# Reading a nanobody interface, edit by edit

The surface this nanobody covers is mostly helical, mixing hydrophobic side chains with charged and polar ones, and it extends onto a loop at the N-terminus. It belongs to our target, the cytotoxic translational repressor of a toxin-antitoxin stability system from the Stenosarchaea group.

Target sequence: MVAGPKARAFIDLLPVKDQQIIVTTLDRLAAGPWPGKGGDKEKLVLPGGIISYRIHVGRRYTAFYTIDKEAKRVLVHFVMTIEQAHKKYGR

Starting nanobody: QLQLVESGGGLVQAGGSMRLSCAASRNIVFYVLGWHRQAPGKQRELVAKIKWDRPEYADSVKGRFTISRDNTKNTVYLQMNSLKVEDTAVYYCAARHIGSSTIYWGQGTQVTVSS

Modelled complex:
Amino acid sequence: MVAGPKARAFIDLLPVKDQQIIVTTLDRLAAGPWPGKGGDKEKLVLPGGIISYRIHVGRRYTAFYTIDKEAKRVLVHFVMTIEQAHKKYGR
Amino acid sequence: QLQLVESGGGLVQAGGSMRLSCAASRNIVFYVLGWHRQAPGKQRELVAKIKWDRPEYADSVKGRFTISRDNTKNTVYLQMNSLKVEDTAVYYCAARHIGSSTIYWGQGTQVTVSS
């Protein structure tokens, strides 16, 4: 698991309760990063054929991550509000 | 449960160097990690802490000690240089999940600085 600098900066600005909810969810992500029946995770195909994923965190936040299958590593690039994610990605 | 196991302590002459290690039982990416110390007859005090890649130090150790972390090895380090007799203490590894008030402690490792 790796947390990118933009994800870290966003988490640091949140209320302590929200920080705890996000990092608890992201800790679980390492053990099960693939989308399943729960619908909280979604595969995204970005411009250039880049494969990315998102996870909803509570009812307020979305995290965007990639999976390095060979290293068995999850890289969290962004965390934002659901409203911000909808504006940027239509999701 | 997060478990922490310190190593690297022992006897060293004043002016010397020593590196402490702390192995965590799980991924530490989302933890604030730190080192505390307790000298005989004194209260436990913070020595250094690190959140993400941002360290903070007690005034008494600035410029002499360096905290670092290797998240791929679930390990936190304390490099101690220019050691003084007053650095003699039991050193404890500590970890706190971001957003939590709960602190997990190791069992401690003795550091003894002789003149």

Every structure and outcome here is computed, and none is measured at the bench. Numbering runs sequentially along each chain, without an antibody scheme. Residues belong to the nanobody unless assigned to the target. Each mutant is built on the current lead, initially the starting nanobody, and compared with it.

## 1. N27S+W52D

Problem: N27 in CDR1 grazes target M1. W52 in CDR2 rests against target R8, I11 and D12, hydrogen-bonding to the last. Is predicted binding better after N27S+W52D, or not?

Solution: Not. It's far worse, and no reliable pose emerges. Aspartate probably sacrifices the ring's packing while bringing negative charge near target D12, though N27S may contribute.

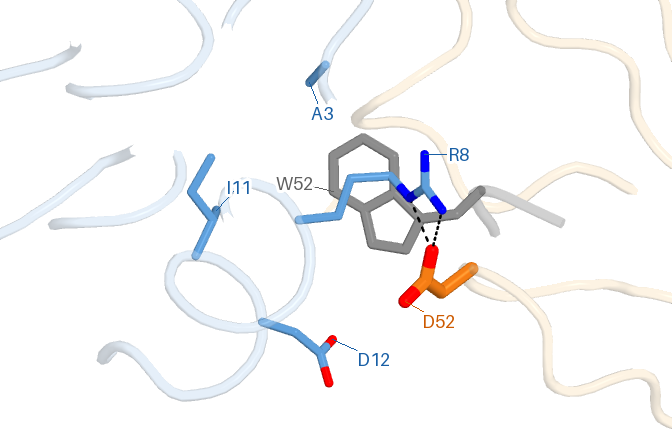
W52D beside target R8, I11 and D12, with the old side chain gray, the new one orange and target residues blue. Here and below, any dashes link polar atoms that lie close in one sampled model; the text goes by what most predictions agree on, which may be fewer bonds.

## 2. N27L+G99D

Problem: N27 grazes target M1, and G99 in CDR3 skims target V16, Q19 and Q20. Could N27L+G99D weaken the interaction?

Solution: Yes, the prediction is much weaker binding. The nanobody docks differently, with L27 against target Q19 and Q20 and D99 salt-bridged to target R8. These contacts belong to another pose, which suggests that the edits disfavor the original fit.

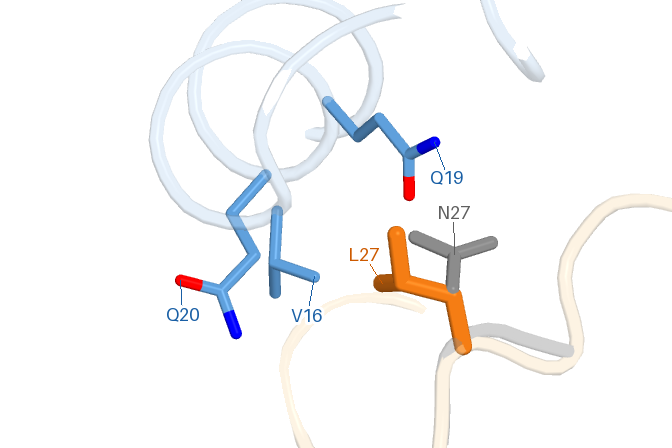
N27L near target V16, Q19 and Q20, with the old binder overlaid on the new pose.

## 3. F30Q+H97F

Problem: F30 in CDR1 nestles among target M1, A3, V23, L26 and D27. H97 in CDR3 meets target V23 and T24 and hydrogen-bonds to target D27. What's the verdict on F30Q+H97F?

Solution: Unfavorable: far weaker predicted binding, with no dependable pose. Glutamine likely suits the largely hydrophobic patch poorly, and phenylalanine cannot make histidine's hydrogen bond.

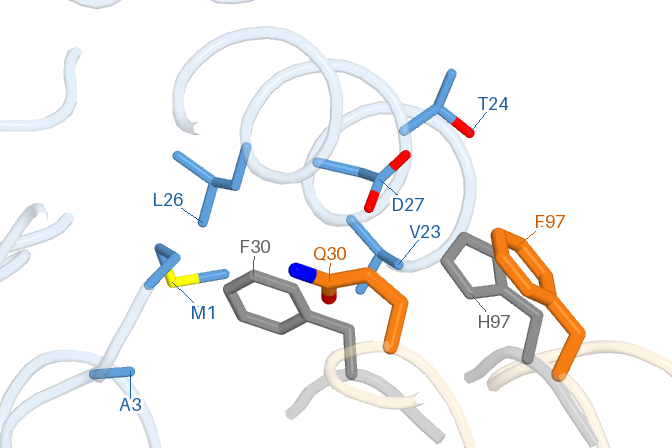
F30Q+H97F among target M1, A3, V23, T24, L26 and D27.

## 4. Y31W+K51R

Problem: Y31 in CDR1 brushes target D27, while K51 in CDR2 forms a salt bridge with target D12. Is Y31W+K51R a gain, a loss or neutral?

Solution: A predicted gain, and this mutant becomes the current lead. R51 keeps the bridge and adds a hydrogen bond to target Q19. W31 still only brushes target D27, but R26 in CDR1 now pairs with that aspartate. Arginine's branched tip plausibly helps by serving two partners, although either edit could be responsible.

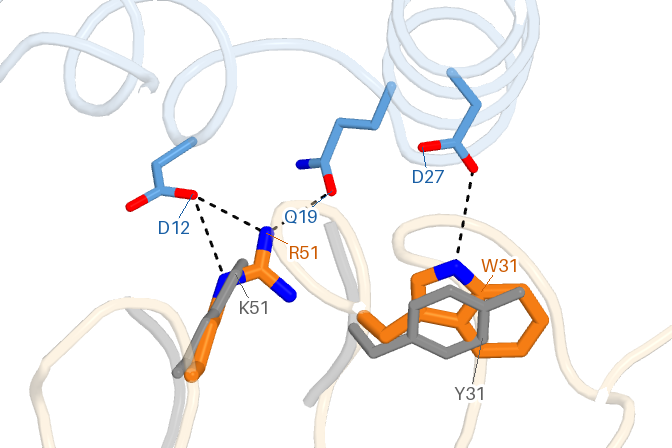
Y31W+K51R with target D12, Q19 and D27.

## 5. R51A+G99K

Problem: R51 links target D12 and Q19, and G99 skims target V16, Q19 and Q20. Does R51A+G99K improve binding, or not?

Solution: It does not. Predicted binding is far worse, and the placement is uncertain. Alanine cannot make arginine's polar contacts, and lysine may crowd the target helix where glycine fits.

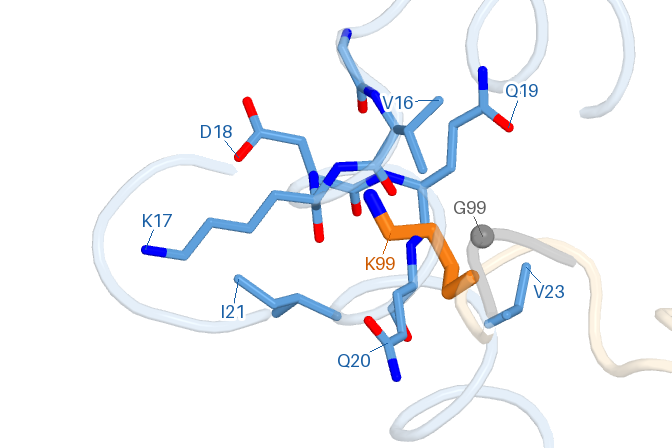
G99K near target V16, Q19 and Q20, with the mutant overlaid on the earlier pose.

## 6. V29I+W52Y

Problem: V29 in CDR1 leans on target M1, and W52 covers target R8, I11 and D12. Could V29I+W52Y weaken the interaction?

Solution: Yes, it is expected to weaken it greatly, and no convincing pose appears. Both edits look conservative, but tyrosine may reproduce neither tryptophan's broad face nor the geometry of its hydrogen bond.

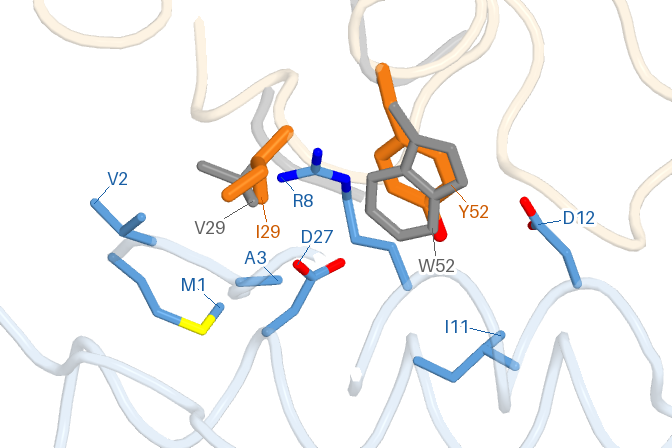
V29I+W52Y beside target M1, R8, I11 and D12.

## 7. V29L+I98Y

Problem: V29 contacts target M1, while I98 in CDR3 sits against target Q19 and V23. What's the verdict on V29L+I98Y?

Solution: Unfavorable: modelled binding falls steeply, leaving no trustworthy contacts to inspect. Tyrosine may be too bulky against the helix, or leucine's different branching may disturb CDR1.

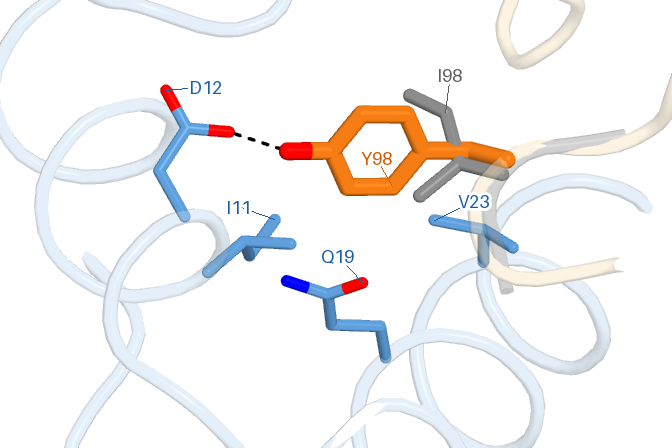
I98Y with target I11, D12, Q19 and V23.

## 8. V29Y+R54L

Problem: V29 touches target M1, and R54 in CDR2 makes a salt bridge to target D12. Would you label V29Y+R54L gain, loss or neutral?

Solution: A large predicted loss. Y29 lies against target V2 and A3, hydrogen-bonding to the latter's backbone, while F30 loses target A3. L54 finds no lasting partner. The lost salt bridge may outweigh whatever tyrosine adds.

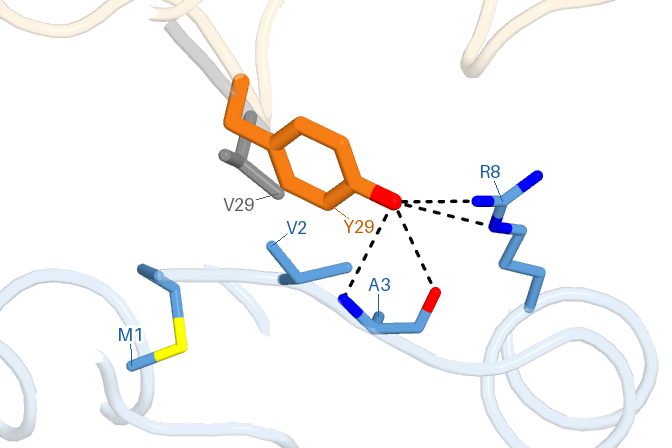
V29Y beside target M1, V2, A3 and R8.

## 9. W52N+G99T

Problem: W52 engages target R8, I11 and D12, and G99 lightly meets target V16, Q19 and Q20. Is binding better after W52N+G99T, or not?

Solution: Not. It's predicted to be much worse, with the pose unresolved. Asparagine can donate a hydrogen bond but probably cannot replace the ring's packing. Branched threonine may also strain CDR3.

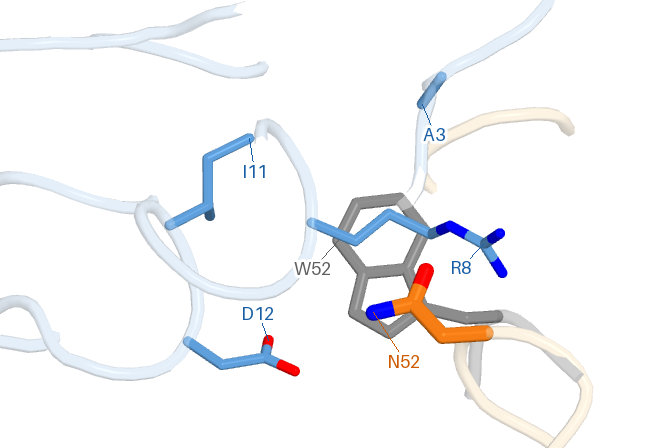
W52N near target A3, R8, I11 and D12, with the mutant overlaid on the earlier pose.

## 10. F30V+R51Q

Problem: F30 occupies the patch around target V23 and L26, and R51 holds target D12 and Q19. Could F30V+R51Q weaken the interaction?

Solution: Yes, severely, according to the prediction, which offers no reliable pose. Valine is hydrophobic but perhaps too short to span the patch, and neutral glutamine cannot form a salt bridge.

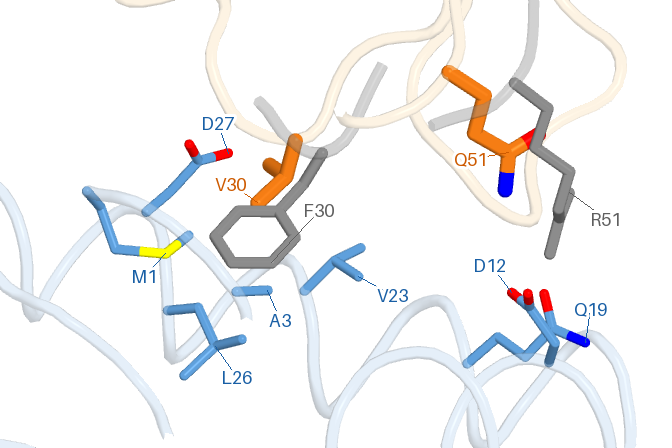
F30V+R51Q with target M1, D12, Q19, V23 and L26.

## 11. F30M+W52Y

Problem: F30 reaches from target M1 across to target V23 and L26, while W52 lies on target R8, I11 and D12. What's the verdict on F30M+W52Y?

Solution: Unfavorable: much weaker computed binding, without a settled pose. The edits keep hydrophobic and aromatic character respectively, so exact shape seems to matter at one or both sites.

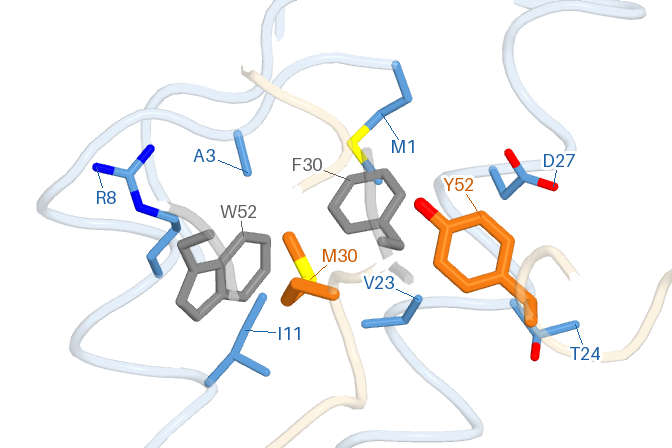
F30M+W52Y among target M1, A3, R8, I11 and V23.

## 12. V29W+R54K

Problem: V29 rests on target M1, and R54 pairs with target D12. Is V29W+R54K a gain, a loss or neutral?

Solution: A large predicted loss. W29 spreads over target M1, V2 and A3, but K54 holds no consistent contact. W52 also stops packing against target D12, and I98 against target Q19. Lysine may lack the necessary reach, or the bulky W29 may shift the binder.

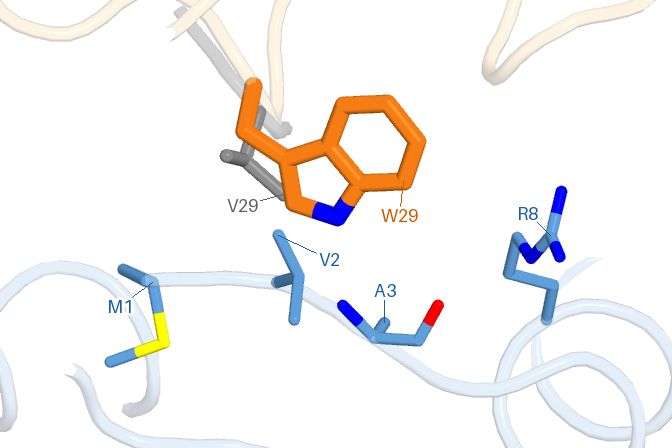
V29W beside target M1, V2, A3 and R8.

## 13. N27E+H97W

Problem: N27 grazes target M1. H97 lies against target V23, T24 and D27, hydrogen-bonding to the last. Is binding better after N27E+H97W, or not?

Solution: Better, yes, by prediction, and both edits join the current lead. W97 covers the same residues but hydrogen-bonds to target T24 instead. E27 has no stable target contact, and F30 loses target A3. The larger ring plausibly fits the helix more fully, though an indirect effect of E27 remains possible.

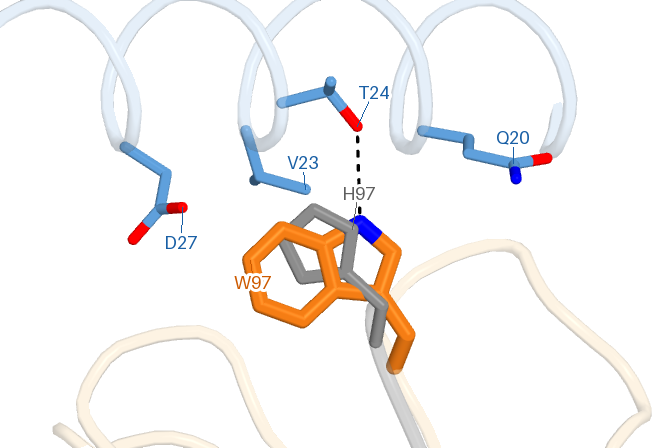
H97W with target Q20, V23, T24 and D27.

## 14. F30Y+D53Y

Problem: F30 contacts target M1, V23, L26 and D27, while D53 in CDR2 forms a salt bridge with target R8. Could F30Y+D53Y weaken the interaction?

Solution: Yes, predicted binding drops sharply, and the docking is uncertain. D53Y removes a charge pair, and F30Y may push a hydroxyl into hydrophobic surroundings. Either could account for the result.

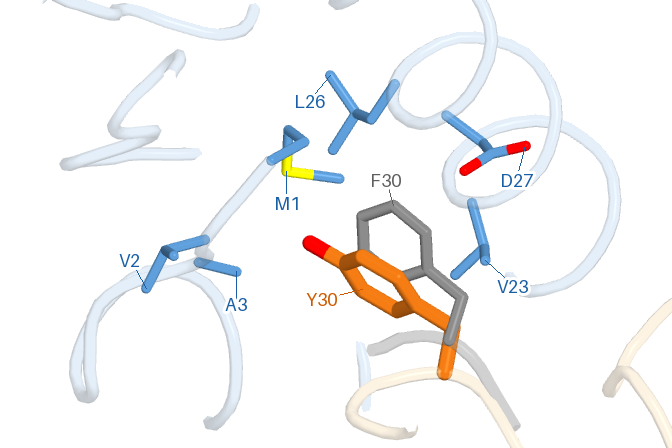
F30Y among target M1, V23, L26 and D27.

## 15. R26K+W52Y

Problem: R26 pairs with target D27. W52 now rests on target A3, R8 and I11 and hydrogen-bonds to target D12. What's the verdict on R26K+W52Y?

Solution: Unfavorable: far weaker modelled binding and no credible pose. W52Y has now fared badly with three different partners, which casts suspicion on it and leaves the cost of R26K unknown.

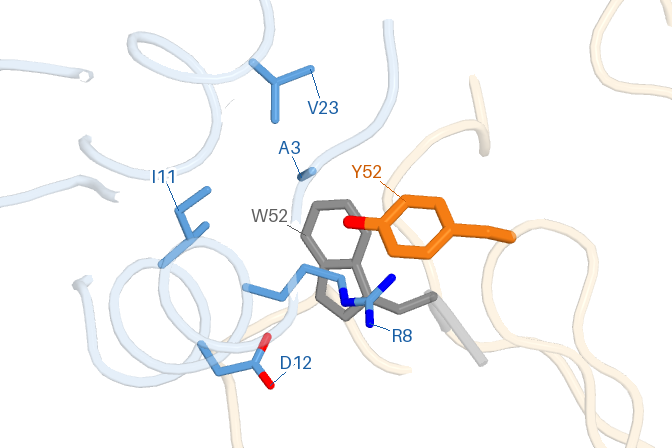
W52Y beside target A3, R8, I11 and D12.

## 16. R51E+G99L

Problem: R51 engages target D12 and Q19, and G99 skims target V16, Q19 and Q20. Which label fits R51E+G99L: gain, loss or neutral?

Solution: Loss, predicted to be large, with no dependable placement. Glutamate probably repels target D12, while leucine demands room and gives up glycine's backbone freedom.

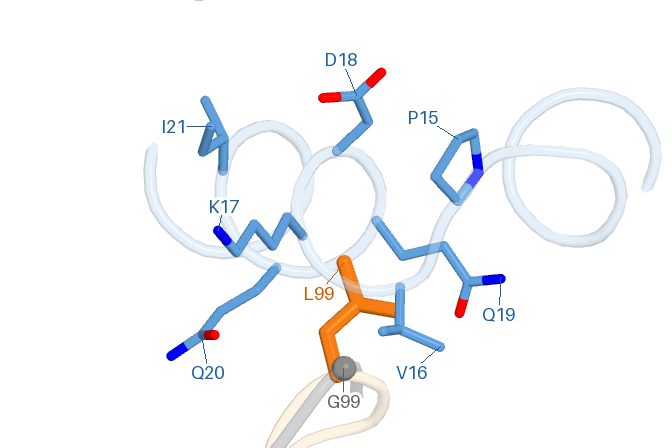
G99L near target V16, Q19 and Q20, with the mutant overlaid on the earlier pose.

## 17. V29W+W97H

Problem: V29 touches target M1. W97 covers target V23, T24 and D27, hydrogen-bonding to the threonine. Is binding better after V29W+W97H, or not?

Solution: Not. The prediction is far worse. H97 recovers its hydrogen bond to target D27 but packs only against target V23. W29 meets target V2, A3 and R8 instead of target M1, and F30 regains target A3. Reduced helix coverage may hurt, but earlier leads accommodate histidine, so W29 may share the blame.

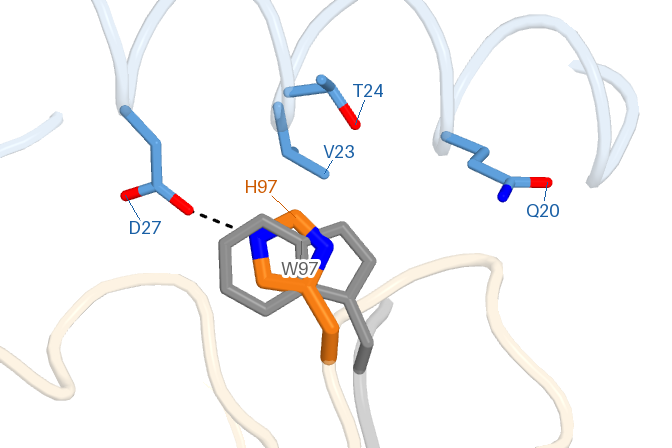
W97H with target Q20, V23, T24 and D27.

## What this target wants

The best design is mutant 13, carrying N27E+Y31W+K51R+H97W. It has a confidently modelled interface and is predicted to bind far better than the start.

Final sequence: QLQLVESGGGLVQAGGSMRLSCAASREIVFWVLGWHRQAPGKQRELVAKIRWDRPEYADSVKGRFTISRDNTKNTVYLQMNSLKVEDTAVYYCAARWIGSSTIYWGQGTQVTVSS

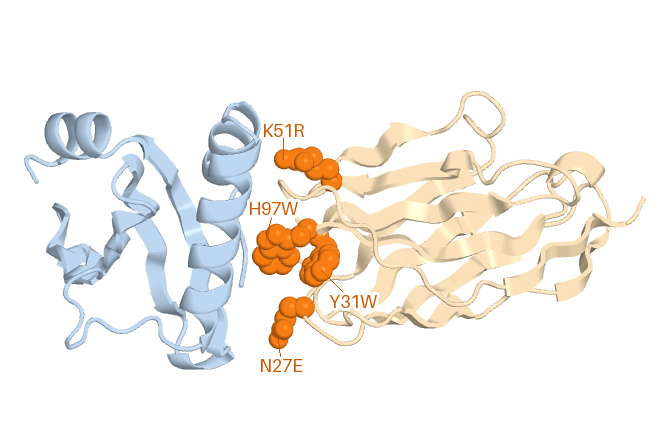
The final complex, with the target pale blue, the binder pale orange and side chains that differ from the start as orange spheres.

Because the edits come in pairs, preferences at single positions are inferences. The predictions favor three aromatic anchors: F30 on the patch formed by target M1, V23 and L26, W52 over target R8 and I11, and W97 against target V23 and T24. Both tryptophans also supply hydrogen bonds, and the smaller hydrophobic V29 and I98 complete the packing.

Around these anchors, the predictions favor complementary charges: R51 and R54 for target D12, D53 for target R8, and R26 for target D27. R51 also reaches target Q19. Positions 27 and 31 make little direct contact.

They disfavor mutants that replace F30 or W52, even with similar residues, that break the charge pairs, or that enlarge V29, I98 or G99. Extra contacts at the target's N-terminus do not rescue such mutants. What the predictions reward is keeping the anchors and salt bridges while extending the fit along the helical surface.